Ranked variants of a minibinder against the ribonuclease VapC

A glutamate sits on a helix of the bacterial ribonuclease VapC, carrying a negative charge right beside a patch of valine and leucine side chains. Together with nearby loops, these residues form the site for the 63-residue minibinder varied here. All structures and changes in binding come from a computer model that evaluates predicted interfaces, and none is measured.

Target sequence: MIVVDASAMIEVLVGGDTDPALLDELTGDIAAPHVLDLEVLSVLRGLTLAGKLAPETADRALQEYFQLNIQRHSTALLAGRIWHLRYQFTAYDASYLALAEALGVPLITCDKKLAPPGHRAEVRLFPL

Starting binder sequence: MSLEEILEKYRKASPNARRNAALAIIVYFQKKGNRAKKTIEKLFEQLEKEGVFDNFAKILEEQ

At the start, the binder's second helix supplies most of the interface. It meets that glutamate, E64, along with the target's hydrophobic V12, L23 and L68 and its loop backbone at G15, G28 and N69. The binder's first helix reaches target D24 and T27, and a later loop touches target Q67. Each round makes one mutation in the incumbent, the best design so far, and compares the variant with it.

Round 1 makes Q30M in the second helix, and computed binding goes down. Binder Q30 rests against target R60 and hydrogen-bonds to E64. Methionine has a similar reach but no amide, so losing that bond is a plausible cause, although the variant has no reliable pose in which to check. Q30 stays.

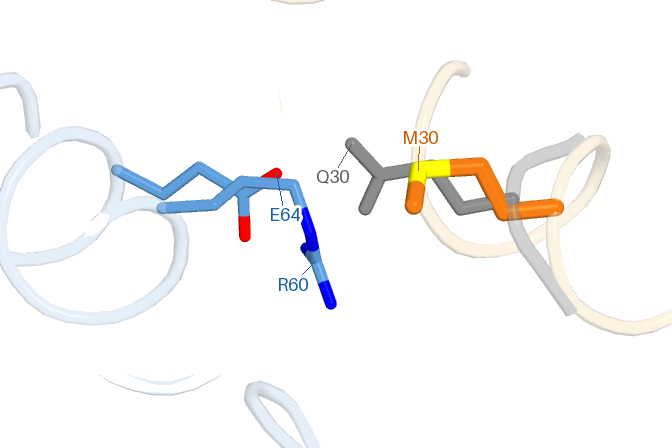
Q30M is shown with the old side chain in gray, the new one in orange, and target residues R60 and E64 in blue. Dashes in these pictures mark polar contacts in a single prediction; a bond that most other predictions lack is treated as absent in the text.

In round 2, N20E ranks far lower. Binder N20, on the second helix, hydrogen-bonds to the target backbone at G28 and N69 while nestling against I30, L68 and N69. The variant cannot be placed with confidence. Glutamate is longer, charged and unable to donate a hydrogen bond, which probably suits this niche poorly.

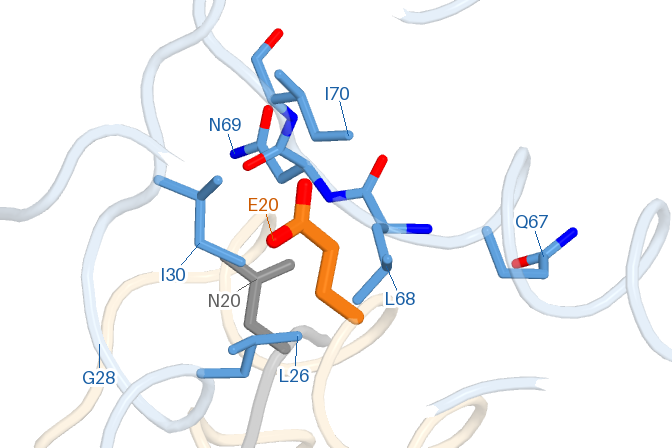
N20E is shown with target residues including G28, I30, L68 and N69.

Round 3 tries A17L, which comes out far behind in the prediction. Binder A17 lies early in the second helix, directly against target G28. An alanine facing a glycine lets two backbones approach closely, and leucine may hold them apart. The variant's own contacts are uncertain.

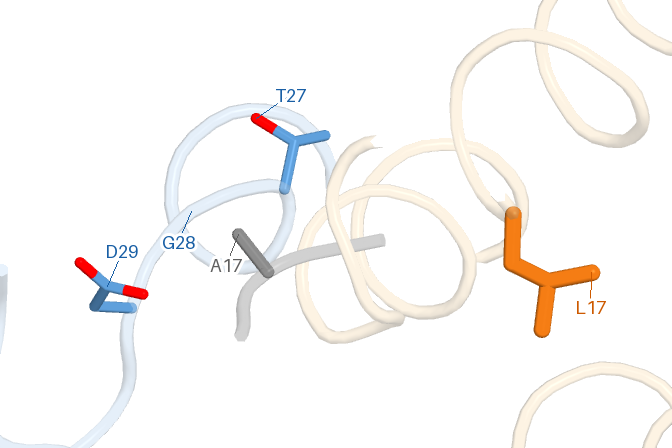
A17L appears beside target T27, G28 and D29.

With E62D in round 4, computed binding is essentially unchanged. This position lies in the binder's C-terminal tail, where neither acid makes a lasting contact with the target. Shortening the side chain seems to matter little, and the incumbent keeps E62.

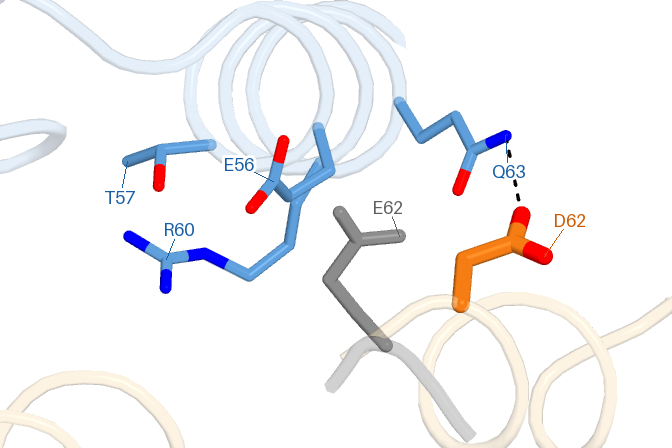
E62D is drawn with target E56, T57, R60 and Q63.

Round 5 brings Q30H, and the variant ranks lower. No dependable pose shows what becomes of the glutamine's contacts with target R60 and E64. Histidine can form hydrogen bonds, but its ring holds the donors differently. Taken with methionine, this suggests that the position needs both the polarity and the flexible reach of glutamine.

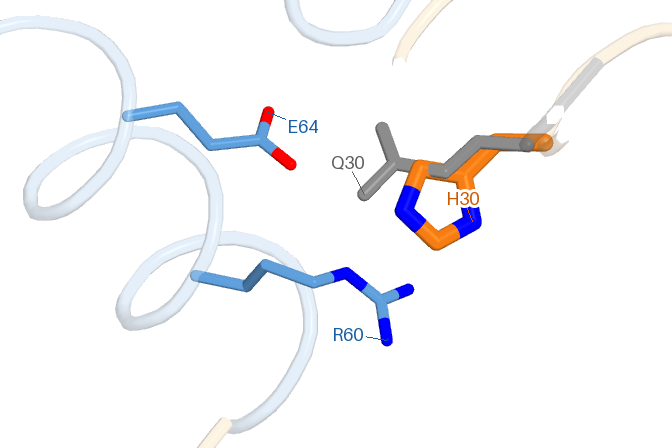
Q30H is shown next to target R60 and E64.

M1R, in round 6, ranks about level with the incumbent. The binder's N-terminal methionine leans on target P20 and D24, whereas arginine finds no regular partner. That packing at the edge of the site apparently contributes little. M1 is retained.

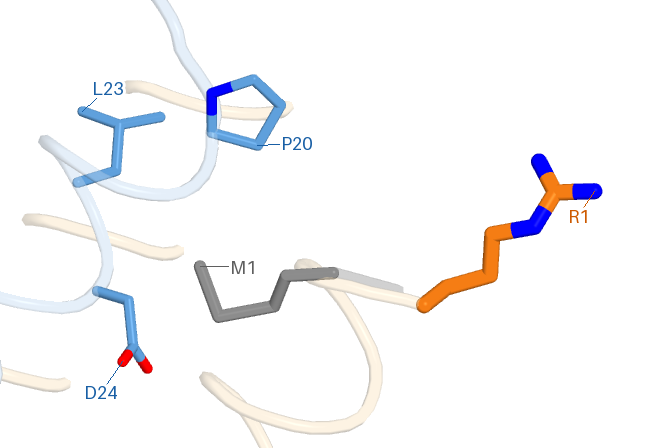
M1R appears with target P20, L23 and D24.

Round 7 makes D54L, and computed binding goes down. Binder D54, in the loop after the third helix, uses its backbone to hydrogen-bond to target Q67, which leucine only grazes. Elsewhere, binder S14 and A17 gain contacts with target D29, and binder E62 forms a salt bridge to target R60. These scattered changes suggest a shift in how the binder sits, one that does not repay the lost bond.

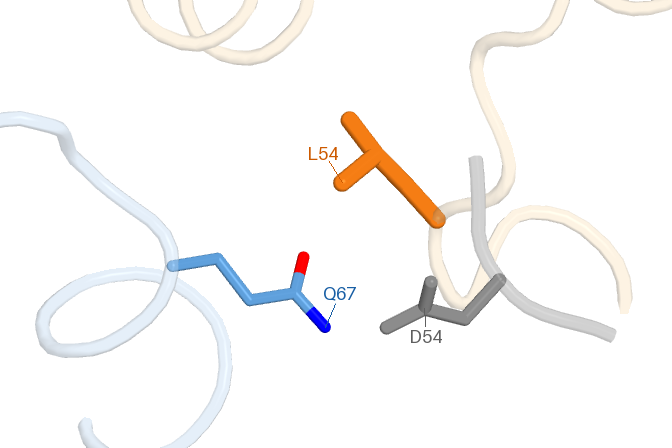
D54L is shown with target Q67.

In round 8, A57H leaves computed binding about where it was. The alanine, in the same binder loop, only brushes target Q67, and histidine has no persistent contact. Binder I59 picks up packing against target Q63 without evident benefit, and the mutation is not kept.

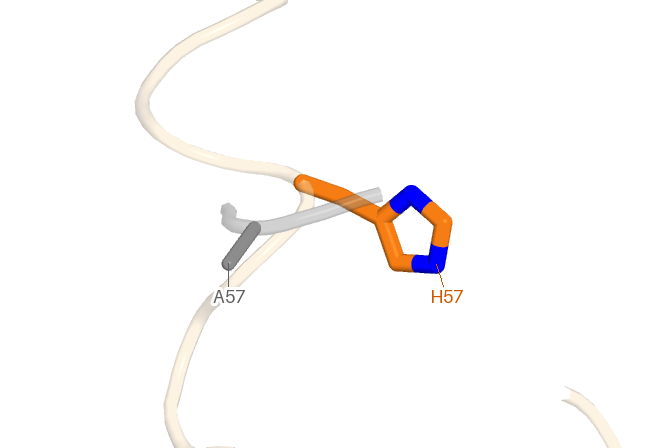
A57H is shown with no target residue near enough to be drawn.

Round 9 tests A17R, and computed binding goes down sharply. The alanine's close fit against target G28 gives way to a complex that cannot be modelled confidently. Arginine and leucine differ greatly in chemistry yet fare alike, so their shared bulk is the likeliest problem.

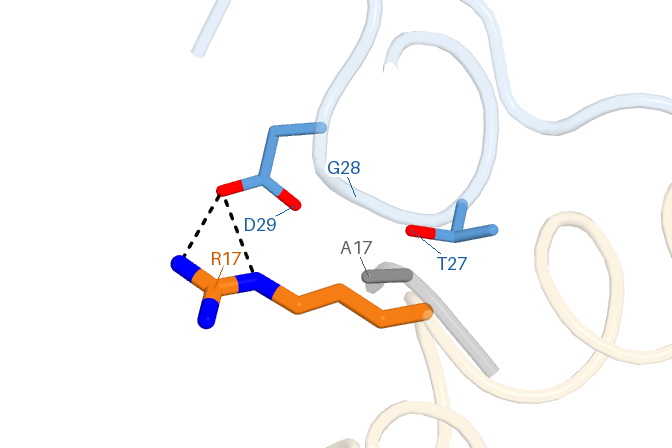
A17R is drawn beside target T27, G28 and D29.

L23I, in round 10, comes out roughly even in the prediction. Binder L23, midway along the second helix, lies against target E64 and L68. Isoleucine keeps both contacts and also reaches Q67. Either aliphatic shape seems to cover this surface adequately, and the leucine remains.

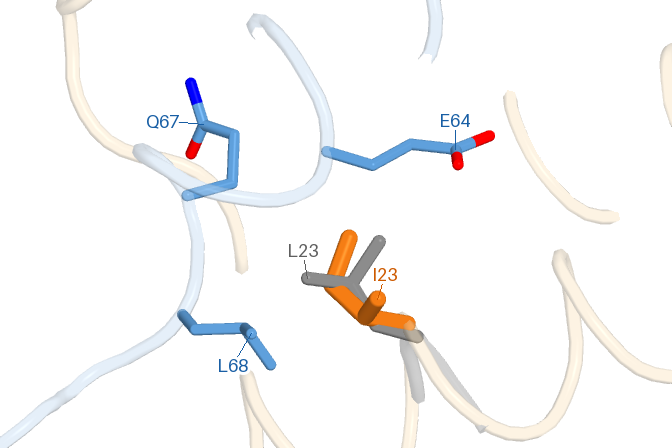
The binder's L23I is shown with target E64, Q67 and L68.

Round 11 makes D54Y, which ranks lower. The backbone hydrogen bond to target Q67 disappears, and tyrosine establishes nothing in its place. As with leucine, binder A17 gains target D29 and binder E62 pairs with target R60. Both replacements still have the backbone atoms for the bond, so aspartate may help by favoring a loop shape that presents them.

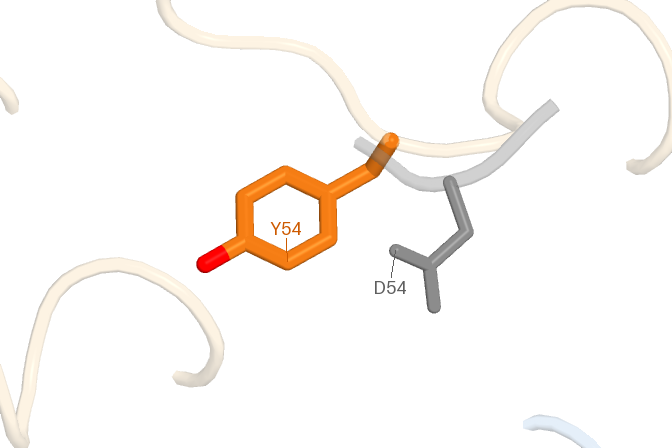
D54Y appears without target residues, as none lies close enough to draw.

Round 12 makes I6F, and computed binding goes up. Binder I6, on the first helix, has no consistent contact with the target, while phenylalanine lies against target L23, D24 and T27. The larger ring appears to span a gap, covering the leucine and the carbon-bearing parts of its polar neighbors. The variant becomes the incumbent.

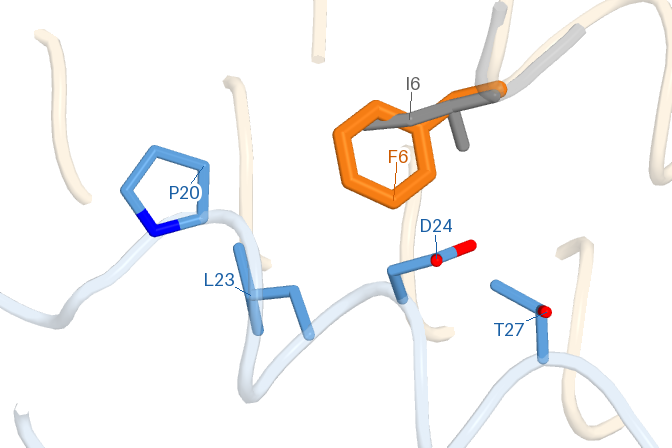
I6F is shown with target P20, L23, D24 and T27.

In round 13, K31F comes out behind the new incumbent in the prediction. Binder K31, on the second helix, hydrogen-bonds to the target backbone at V12 and G15, and both bonds to and rests on T18. Phenylalanine merely skims target G15 and G16, and binder Q30 loses its packing against target R60. This loop probably calls for a hydrogen-bond donor, which the ring cannot supply. K31 stays.

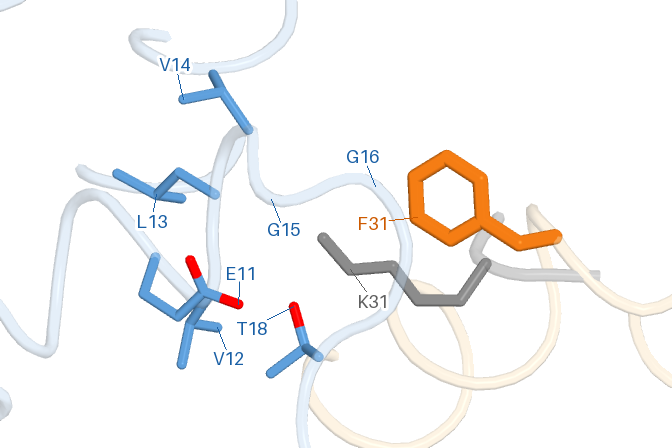
K31F is drawn with target residues including V12, G15, G16 and T18.

With L23K in round 14, the design ranks far lower. The binder's leucine covers target E64 and L68, and the lysine variant yields no trustworthy pose. A nearby glutamate might seem to invite a positive charge, but the tolerance for isoleucine suggests that this position serves mainly for nonpolar packing. Burying a lysine there would likely be costly.

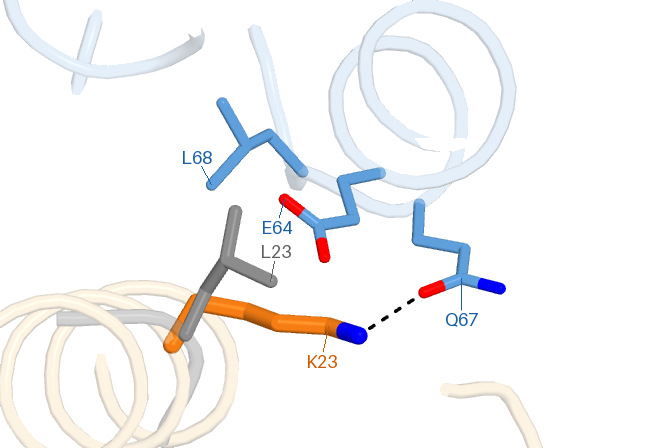
The binder's L23K appears with target E64, Q67 and L68.

Round 15 tries V27F, which ranks higher. Binder V27, on the second helix, touches target V12 and L23. Phenylalanine keeps both and extends to L13 and E64, plausibly filling the hydrophobic patch more completely. Binder L23 also gains target Q67, while binder Q30 stops packing against target R60. F27 joins F6 in the incumbent.

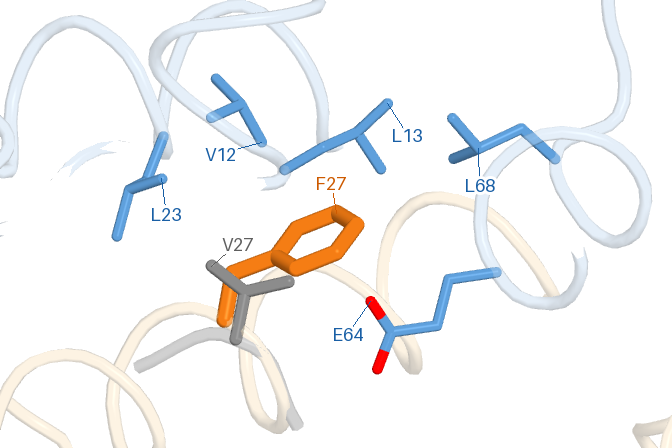
V27F is shown among target V12, L13, L23, E64 and L68.

F53L, in round 16, makes no appreciable difference to computed binding. Either side chain at this binder loop position rests on target Q67, so an aromatic ring seems unnecessary. A contact between binder F56 and target F66 is lost at no apparent cost. The incumbent keeps F53.

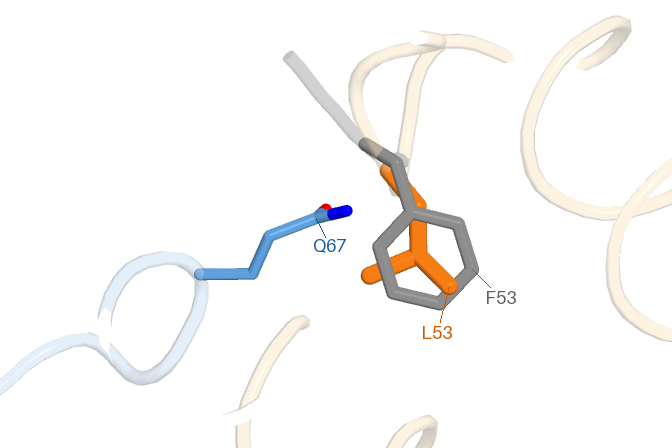
F53L is drawn beside target Q67.

Round 17 makes F44K, and the variant comes out far ahead in the prediction. Binder F44, on the third helix, has no stable target contact, whereas lysine lies along target E64 and forms a salt bridge with it. The binder's loop adjusts too, with F56 gaining target E64 and Q67 and I59 gaining target Q63. Binder F56 leaves target F66, and binder R19 loses its hydrogen bond to the backbone of target Q67. The charge pair is the most direct explanation, though the new loop packing may contribute. K44 is carried forward.

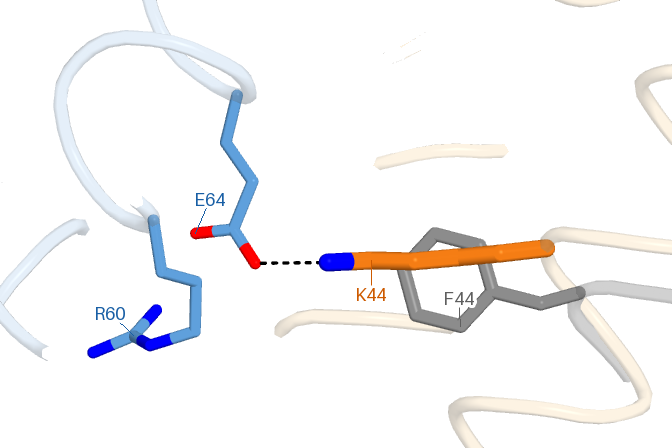
F44K is shown with target R60 and E64.

In round 18, N20R sends computed binding far down. The asparagine's bonds to the target backbone at G28 and N69 are still present in the incumbent, but the variant has no clear placement. Arginine can donate hydrogen bonds, so that ability alone seems insufficient. Its side chain is probably too long for the space.

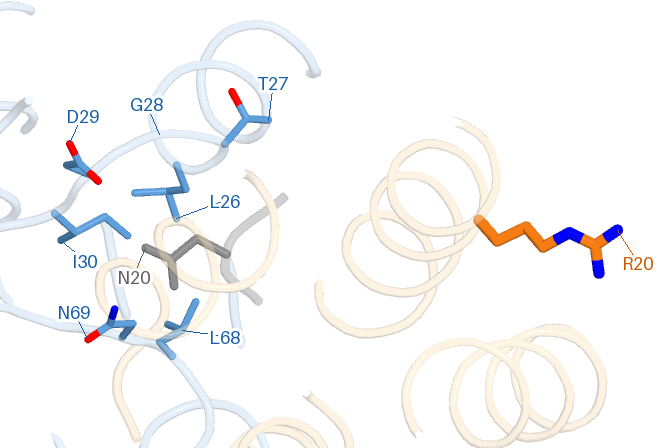
N20R appears with target residues including G28, I30, L68 and N69.

Round 19 tests N20F, which ranks far lower. Phenylalanine cannot reproduce the asparagine's hydrogen bonds to target G28 and N69, and again the pose is unresolved. Acidic, basic and aromatic replacements all fare alike, pointing to a niche that needs a compact polar side chain. N20 stays.

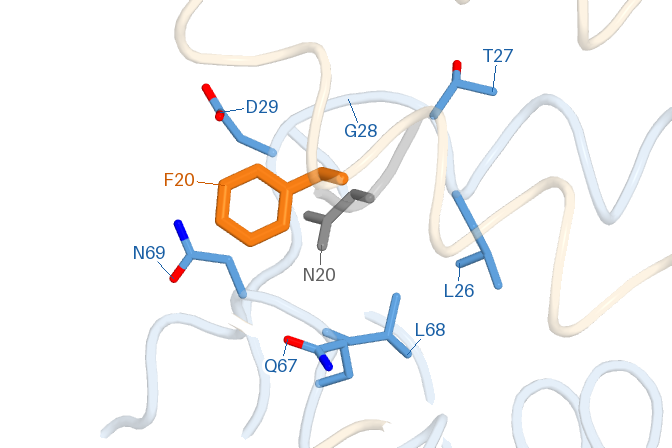
N20F is drawn with target residues including G28, D29, L68 and N69.

The best design overall is the incumbent from round 17, which carries I6F, V27F and F44K. It ranks far higher than the start, and its interface is predicted with confidence.

Final binder sequence: MSLEEFLEKYRKASPNARRNAALAIIFYFQKKGNRAKKTIEKLKEQLEKEGVFDNFAKILEEQ

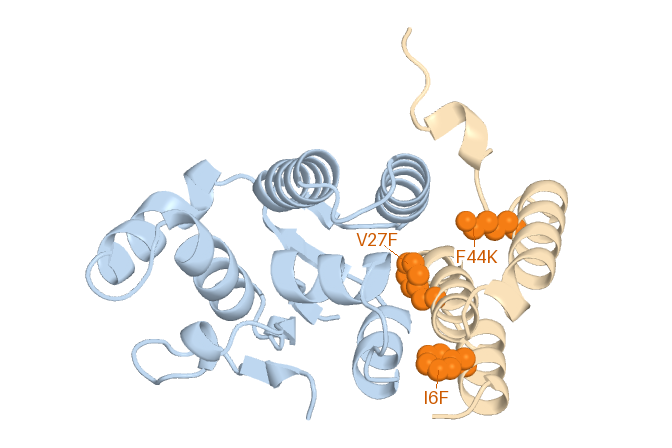
The whole final complex is shown with the target in pale blue, the binder in pale orange, and the side chains that differ from the start as orange spheres.

Against VapC, the predictions favor a binder whose second helix has a nonpolar middle flanked by well-fitted polar contacts. At one end, a small A17 lies against target G28 and N20 bonds to the target's loop backbone. At the other, Q30 bonds to target E64 and K31 to the target's V12 to T18 stretch. Between them, binder position 23 suits leucine or isoleucine, and position 27 suits a phenylalanine over target V12, L13 and L23. Beyond this helix, the predictions favor phenylalanine at binder position 6 against target L23, D24 and T27, lysine at 44 to pair with target E64, and aspartate at 54, with its backbone bond to target Q67.

The changes most disfavored in the predictions are bulk at binder position 17, larger replacements for N20, and lysine at 23, even though the same residue is favored at 44. Giving up the hydrogen bonds of binder Q30, K31 or D54 also lowers computed binding, while the mutations tried at peripheral positions 1, 53, 57 and 62 make little difference.